# Editing a nanobody against a HicA toxin

The target is a HicA family toxin from Thioalkalivibrio, part of a toxin-antitoxin addiction module; the sequence may cover just one domain. The binder is a 113-residue nanobody. Every structure and every shift in binding here comes from computation, not experiment.

Target: MGFGANKRQVSHREFTRVLRHLGFEVNKKQGKGAHEKWVHPEFRGAKRVVLVSEHNQPFAKGILRAMIDQTGLKPQEFYRCLDDPKRAMEILER

Starting nanobody: EVQLVESGGGVVQPGGSLRLSCVASRIIPRLKHIAWYRQTPGNQRDWLATITTDGLIAYADSVKGRFTVSRDNAKNTVYLQMNSLRPEDTALYYCRDLIRKYWGQGTLVTVSS

Predicted starting complex, target first:
């Protein structure tokens, strides 16, 4: 197994788990069709909206990067949160 | 604006226990990610523990093994069980909503012989 963390495939379940740990909430009445709308009222100085594809397959790299950018996390921070769920709580505490 | 209210503080001898509670001052909204902090005079607030809505928990090293955070969603309450208390645990204890950035007003814990 020679894959590094930045080559890890990311599923909808894994991505949205990171969102929940950061405090994003999905609007149950919005995001019908191919996308869910996840909202954080104020993360790193701004309201954040992440549009997440409803597929349960691993996200394509370009789509994943766009969604990570929408969170306000740097990519490295996202992968750390993915690998260790407690990292999201550390980010919230600062 | 919703506020958080801490309770359960008091005076206790070293080695004693206290349970703090954190509730919303209004019925709505439901508590989400809640963290506990403490503050001594002249110092910044120190993070102690966090509990998410999903039940993920983290503790500061200084309290790990002695403090336990928990939640009761039916009562919309988050607790901090503090055991084996030491004089250095004397502080004003706050809960914080990490999502909406609300702070409580604090509850005083004094540990003295």
């Amino acid at each position: 197994m020679g894959f590094g963390a930045n080559k890890r495939q990311v599923s909808h379940r894994e991505f949205t788990r990171v969102l929940r740990h950061l405090g994003f909430e999905v609007n149950k009445k919005q995001g019908k069709g191919a996308h869910e709308k996840w909202v954080h009222p104020e993360f790193r100085g701004a309201k954040r909206v992440v549009l997440v594809s409803e597929h349960n397959q691993p996200f394509a790299k370009g789509i994943l990067r766009a969604m990570i950018d929408q969170t306000g996390l740097k990519p490295q921070e996202f992968y750390r949160c993915l690998d260790d769920p407690k990292r999201a709580m550390e980010i919230l505490e600062r | 604006e919703v506020q958080l209210v801490e309770s359960g503080g008091g005076v206790v001898q070293p080695g004693g226990s206290l349970r703090l509670s954190c509730v919303a001052s209004r019925i709505i909204p439901r508590l989400k990610h809640i963290a506990w902090y403490r503050q001594t005079p002249g110092n910044q607030r120190d993070w102690l523990a966090t509990i998410t809505t999903d039940g993920l928990i983290a503790y500061a090293d200084s309290v790990k093994g002695r403090f336990t955070v928990s939640r009761d969603n039916a009562k919309n309450t988050v607790y901090l069980q503090m055991n084996s208390l030491r004089p250095e645990d004397t502080a004003l204890y706050y809960c914080r909503d990490l999502i909406r950035k609300y702070w409580g007003q604090g509850t005083l814990v004094t540990v003295s012989s």

Numbering runs sequentially along each chain, without an antibody scheme. On the target, the site combines helical residues, including R20, H21, K86, M89, L92 and E93, with loop residues G23, E25 and P41. The starting nanobody, our first lead, meets it with all three CDR loops and framework W47. Edits always refer to the nanobody.

## Round 1

Q: In CDR2, T50 and T52 rest against target M89, T50 hydrogen-bonds to target E93, and D54 forms a salt bridge with target R20. What does T50->H + T52->I + D54->N do?

A: The predicted effect is strongly negative, and no reliable pose emerges. Crowding around target M89 or losing the charge at 54 could each be responsible.

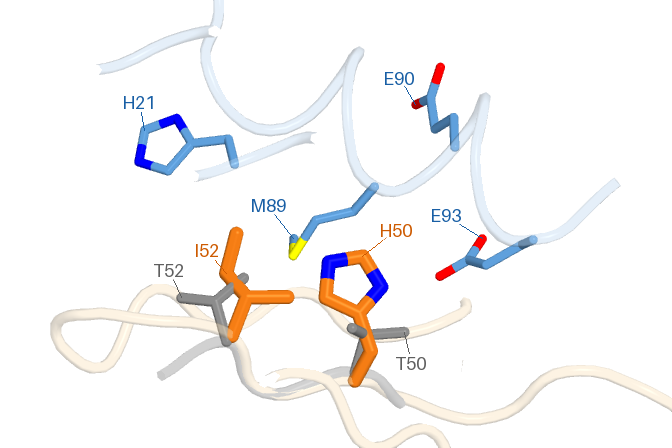
T50->H and T52->I near target H21, M89 and E93, overlaid on the earlier pose, with old side chains gray, new ones orange and target residues blue. The close-ups each come from a single predicted structure, whose polar contacts are dashed; the description keeps to bonds found in a majority of the models.

## Round 2

Q: D54 pairs with target R20, I57 grazes target K86 and M89, and CDR3's I99 lies against target G23, P41 and L92. How does D54->N + I57->Y + I99->W fare?

A: It badly underperforms in silico, with no dependable placement. Asparagine cannot form the salt bridge and tryptophan may be too large, but their effects cannot be separated.

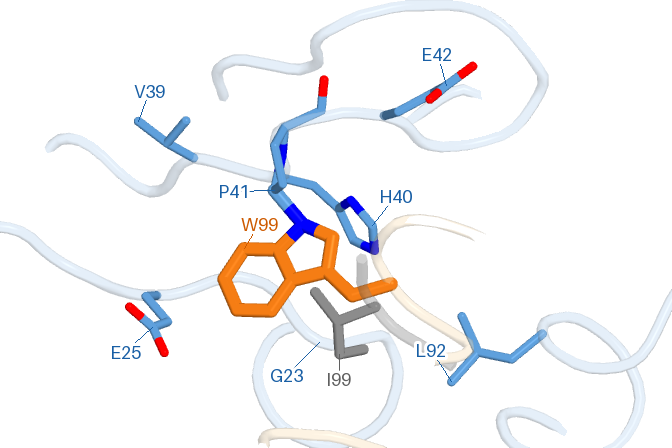
I99->W beside target G23, H40, P41 and L92.

## Round 3

Q: CDR1's H33 hydrogen-bonds to the backbone of target R20 and H21 and touches target G23. With I57 and I99 placed as before, what follows from H33->L + I57->E + I99->D?

A: The variant is about as likely to bind, by the model, but in a different pose. L33 meets target I63, D99 grazes it, and E57 brushes target V49 and L51. The tie therefore says little about what the original site tolerates. The current lead stays.

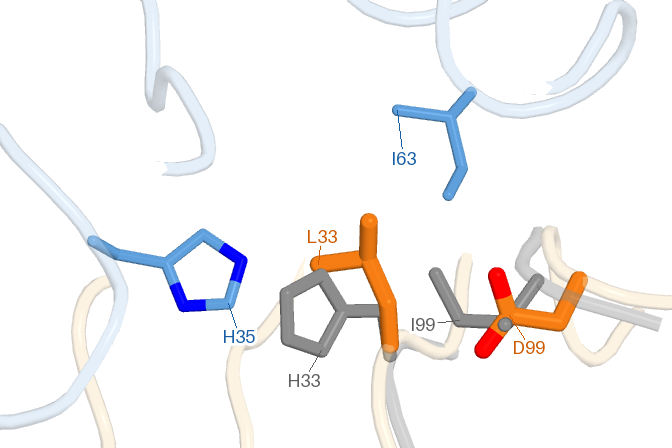
H33->L and I99->D near target H35 and I63, with the old binder laid onto the new pose.

## Round 4

Q: T50 contacts target M89 and E93, I57 is peripheral, and CDR3's L98 leans on target L92 and E93. What about T50->R + I57->V + L98->Y?

A: The set is predicted to be very harmful, leaving no credible pose. Arginine, like histidine earlier, may be too bulky at 50, though the other edits could contribute.

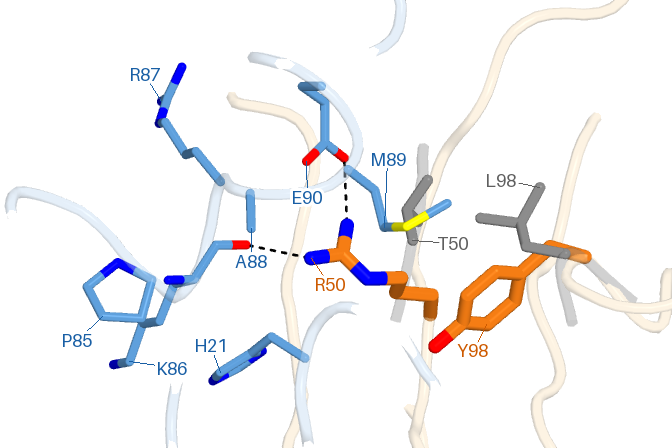
T50->R and L98->Y near target H21, K86 and M89.

## Round 5

Q: D54 pairs with target R20, L56 nestles against target H21, P85 and M89, and CDR3's R96 skims target L92 and E93. Does D54->E + L56->P + R96->P help or hurt?

A: By the model, binding becomes much less likely, and the pose is uncertain. Glutamate keeps the charge but changes its reach, while either proline could distort its loop.

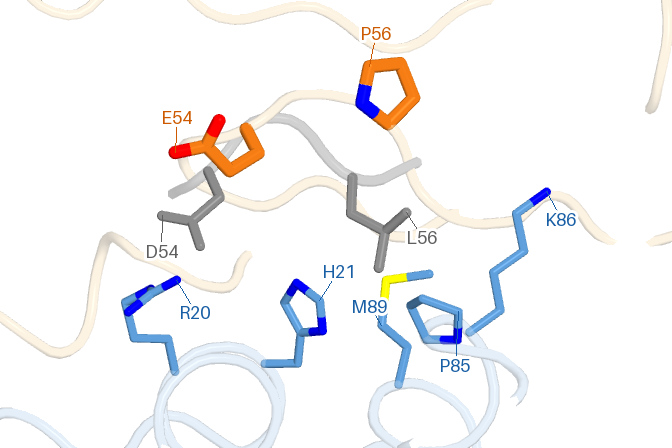
L56->P and D54->E overlaid on the earlier pose, near target R20, H21, P85 and M89.

## Round 6

Q: G55 has no stable contact, L56 lies on target H21, P85 and M89, and I57 is at the margin. What comes of G55->D + L56->F + I57->T?

A: The predicted effect is neutral, so the current lead stands. F56 keeps target H21 and P85 but not M89, while D55 and T57 make no lasting contact. Nanobody K101 gains a hydrogen bond to the target L92 backbone, and T50 loses its bond to target E93. Position 56 apparently accepts another large hydrophobic residue.

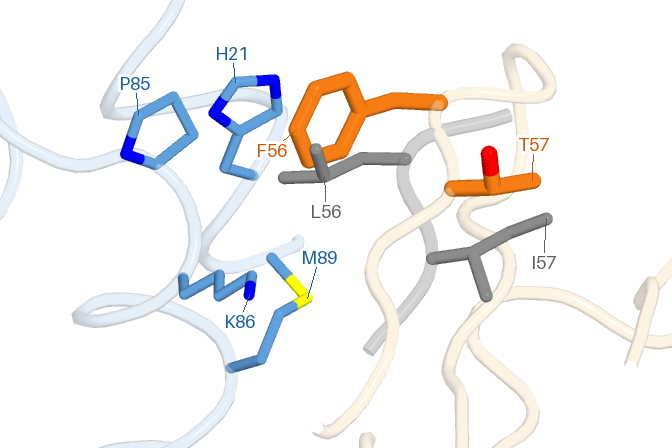
L56->F and I57->T beside target H21, P85, K86 and M89.

## Round 7

Q: T53 in CDR2 makes no consistent target contact. What does T53->S do?

A: It is predicted to be harmless, with no gain, and is not kept. S53 also stays clear of the target, so the missing methyl group probably matters little, although nanobody A58 slips off target K86.

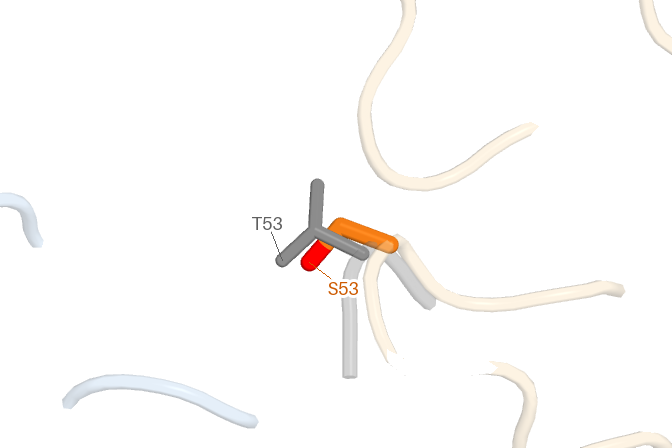
T53->S, with no target residue near enough to draw.

## Round 8

Q: K101 in CDR3 only brushes target E42 and L92. How does K101->L fare?

A: This lone edit has a large negative predicted effect, and the complex cannot be placed with confidence. Such light contacts hardly explain it. Lysine's charge near target E42, or its ability to donate hydrogen bonds, may matter.

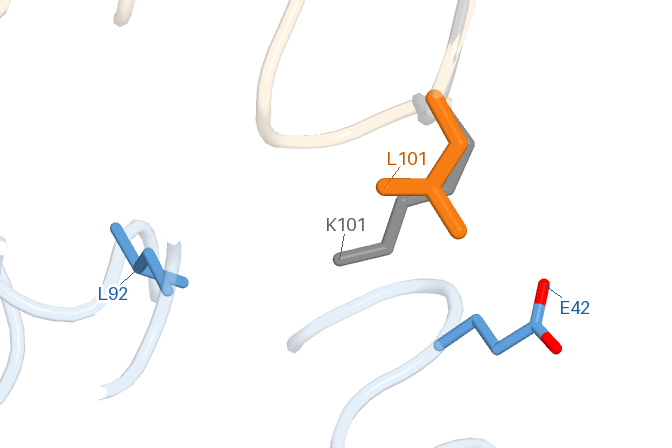
K101->L overlaid on the earlier pose, near target E42 and L92.

## Round 9

Q: A58 in CDR2 sits against target K86. What happens with A58->V?

A: It outperforms in silico and becomes the current lead. V58 still meets target K86, now joined by nanobody W47. Nanobody R96 and K101 gain hydrogen bonds to the backbone of target E93 and L92, respectively, while T50 loses its bond to target E93 and L56 leaves target M89. Valine plausibly fits better against the lysine's hydrocarbon stem.

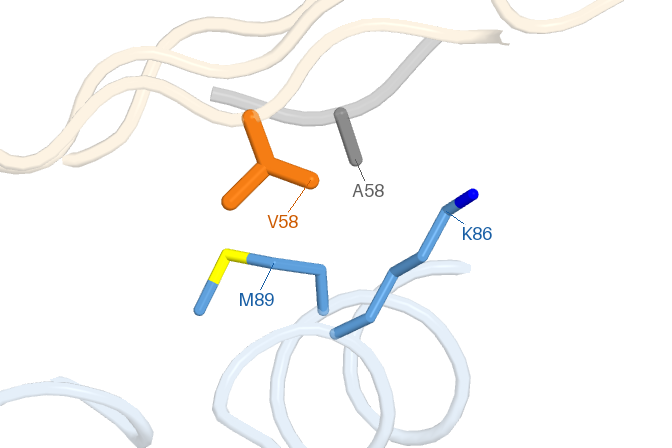
A58->V beside target K86 and M89.

## Round 10

Q: H33 bonds to the backbone of target R20 and H21, L56 touches target H21 and P85, and V58 meets target K86. What is the effect of H33->R + L56->G + V58->I?

A: The variant falls far behind the current lead in silico and has no trustworthy pose. Arginine may not reproduce histidine's bonding geometry, glycine removes a packing side chain, and isoleucine adds bulk. No single cause is isolated.

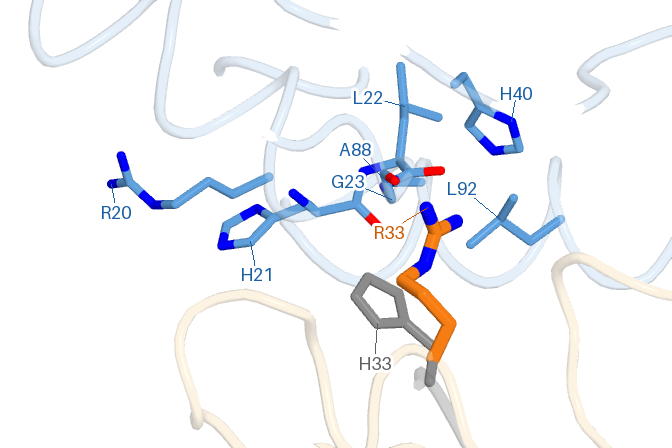
H33->R overlaid on the earlier pose, near target R20, H21 and G23.

## Round 11

Q: V58 rests on target K86, Y59 skims it, and I99 contacts target G23, P41 and L92. How does V58->T + Y59->R + I99->Q compare?

A: It is far less likely to bind, by the model, which finds no convincing pose. Two hydrophobic contacts turn polar and a positive charge arrives near target K86; any of these could be costly.

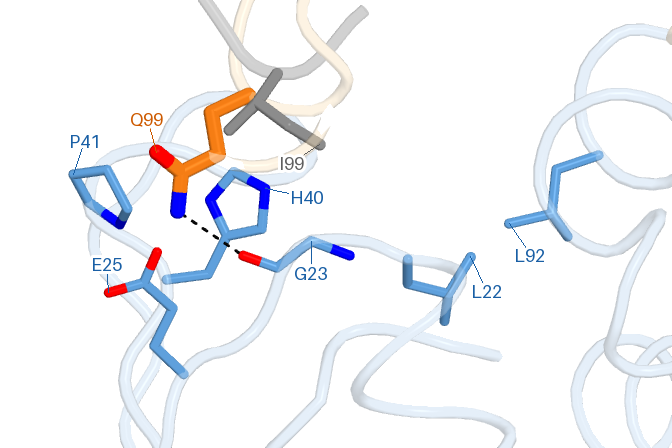
I99->Q near target G23, H40, P41 and L92.

## Round 12

Q: In the current lead, CDR1's R30 forms a salt bridge with target E25, T50 touches target M89, and L98 touches target L92. What does R30->K + T50->V + L98->F bring?

A: The combination is predicted to be helpful and becomes the current lead. K30 has no stable contact, V50 keeps target M89, and F98 spans target M89, L92 and E93. Nanobody K32, V58 and R100 gain packing against target E25, M89 and P41, respectively, while H33, W47 and R96 give up some contacts. Broader hydrophobic coverage may help, but no edit can be credited alone.

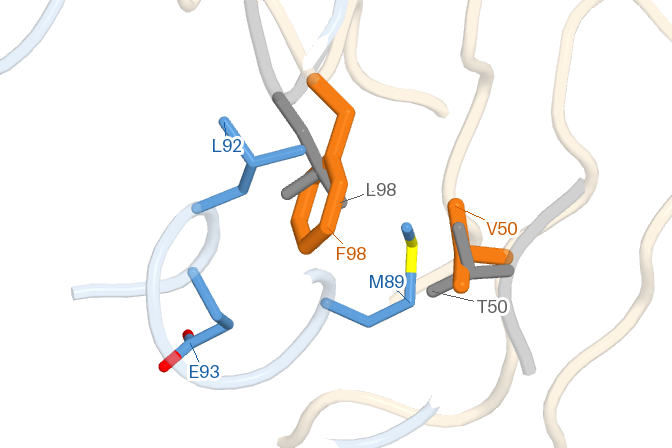
L98->F and T50->V beside target M89, L92 and E93.

## Round 13

Q: V50 lies against target M89, while T53 and I57 have no regular contact. What follows from V50->T + T53->S + I57->T?

A: The predicted effect is negative, and the edits are dropped. T50 retains target M89, S53 hydrogen-bonds to target E25, and T57 brushes target H21. Nanobody W47 shifts from target E93 to K86 and M89, and T52 leaves target M89. These exchanges do not clearly explain the decline.

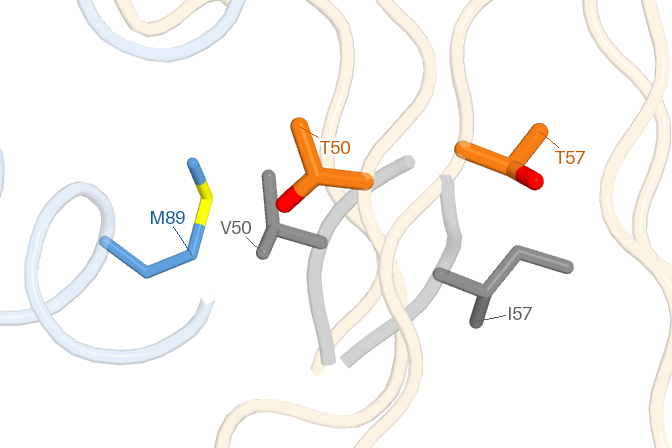
V50->T and I57->T near target M89.

## Round 14

Q: V50 touches target M89, I57 has no regular contact, and F98 covers target M89, L92 and E93. What about V50->T + I57->T + F98->L?

A: This variant outperforms in silico and takes over as the current lead. T50 keeps target M89, T57 stays clear, and L98 touches only target L92. Nanobody H33 gains packing and a backbone hydrogen bond at target G23, which may help.

Round 13 shares two of these edits, so the difference lies in having L98 and T53 instead of F98 and S53. Positions 50 and 98 are now back to their starting residues, suggesting that round 12's hydrophobic additions are dispensable.

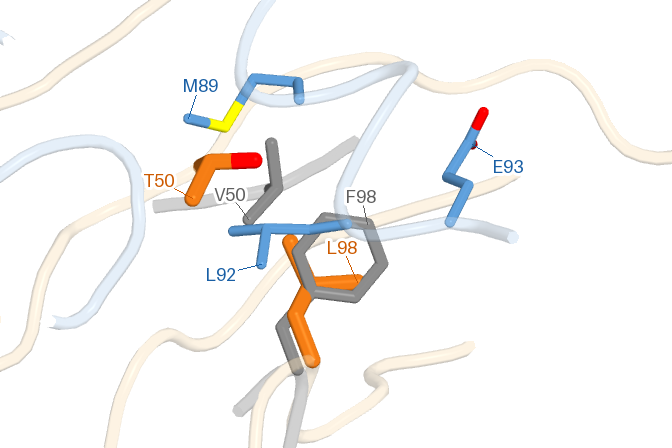
F98->L and V50->T beside target M89, L92 and E93.

## Round 15

Q: D54 both packs against target R20 and forms a salt bridge with it. What does D54->L do?

A: Alone, it is predicted to be severely harmful, and no reliable pose remains. Leucine could pack but cannot pair with arginine. Variants containing N54 or E54 also fared poorly, alongside other edits, so both aspartate's charge and its short reach may matter.

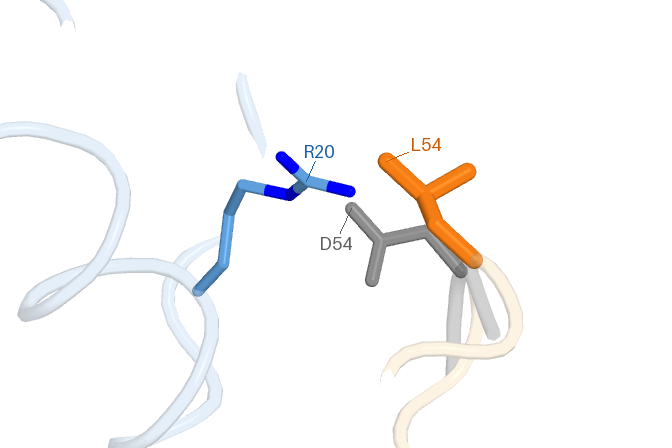
D54->L overlaid on the earlier pose, next to target R20.

## Round 16

Q: K101 now hydrogen-bonds to the backbone of target L92. How does K101->R fare?

A: Binding is less likely, by the model, and lysine stays. R101 bonds to the target R94 backbone instead. Packing shifts elsewhere, and nanobody H33 loses its bond to target G23. Given the larger loss with leucine, charge probably helps here, but lysine's geometry seems to matter too.

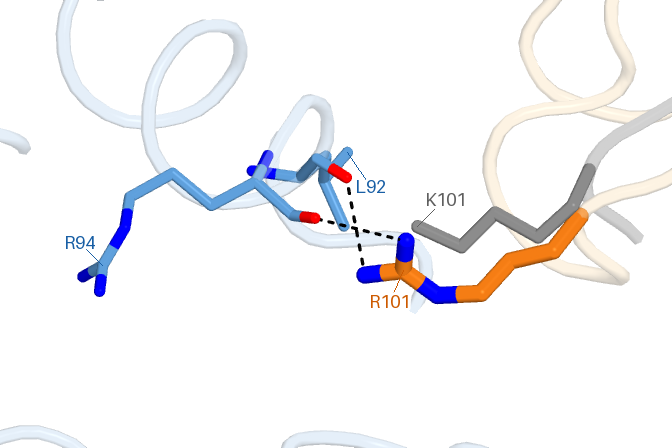
K101->R beside target L92 and R94.

## Round 17

Q: In CDR3, R96 grazes target E93, L98 touches target L92, and I99 contacts target H40 and L92. What results from R96->S + L98->A + I99->P?

A: The predicted effect is sharply negative, with no settled pose. The smaller side chains probably uncover target L92, and proline may reshape the loop.

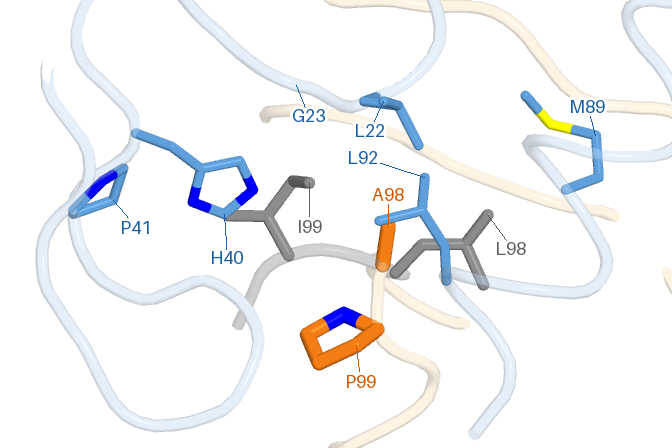
I99->P and L98->A overlaid on the earlier pose, near target H40, M89 and L92.

## Round 18

Q: I99 sits against target H40 and L92. What does I99->F do?

A: It underperforms in silico and is not kept. F99 retains those contacts and adds target L22 and G23, but nanobody H33 loses its packing and hydrogen bond at target G23. The ring probably competes with H33 for space, so wider contact need not mean a better fit.

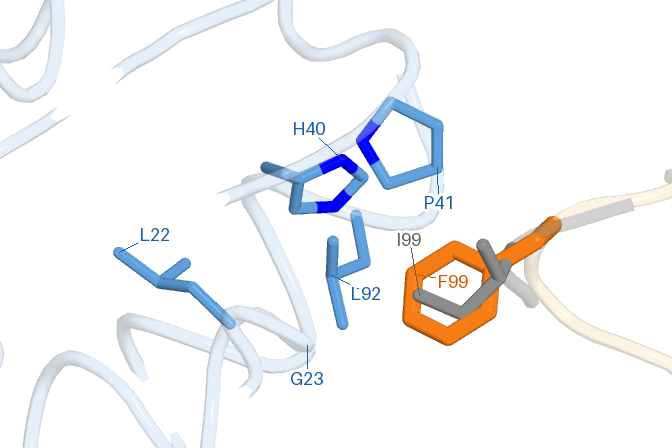
I99->F among target L22, G23, H40, P41 and L92.

## The resulting design

The round 14 design is the best overall. It carries R30->K + I57->T + A58->V, far outperforms the start in silico, and has a confidently predicted interface. Only A58->V was tested alone; the contacts do not explain what K30 or T57 contributes.

Final nanobody: EVQLVESGGGVVQPGGSLRLSCVASRIIPKLKHIAWYRQTPGNQRDWLATITTDGLTVYADSVKGRFTVSRDNAKNTVYLQMNSLRPEDTALYYCRDLIRKYWGQGTLVTVSS

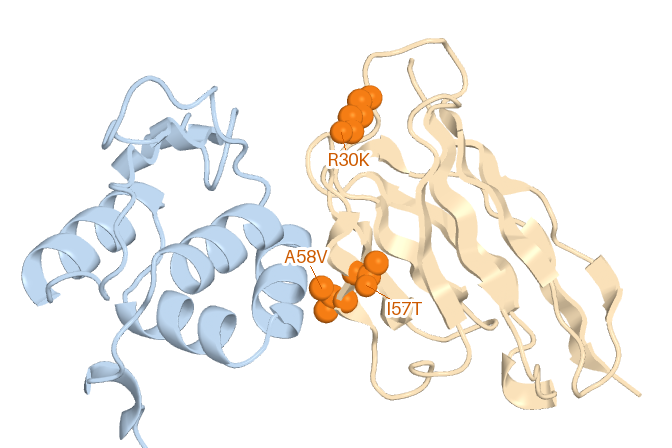
The final complex, with the target pale blue, the nanobody pale orange and side chains that differ from the start as orange spheres.

## What this target wants

The predictions favor compact hydrophobic contacts bordered by well-placed polar groups. Nanobody V58 covers target P85, K86 and M89, supported by W47 and a small residue at 50, threonine or valine. A sizable hydrophobic residue at 56 meets target H21, and aliphatic L98 and I99 cover target L92.

Around these, they favor nanobody D54 against target R20, H33 bonding to the backbone of target R20, H21 and G23, and K101 bonding to the target L92 backbone. Nanobody K32, Y37 and D61 also contact target E25, E93 and K86, respectively, but were never varied.

The predictions argue most directly against replacing D54 with a hydrophobic residue, swapping K101 even for arginine, or putting an aromatic ring at 99. Bulky residues at 50, prolines in the contact loops, and shrinking 56 or 98 also look unfavorable, though that evidence comes only from combined edits.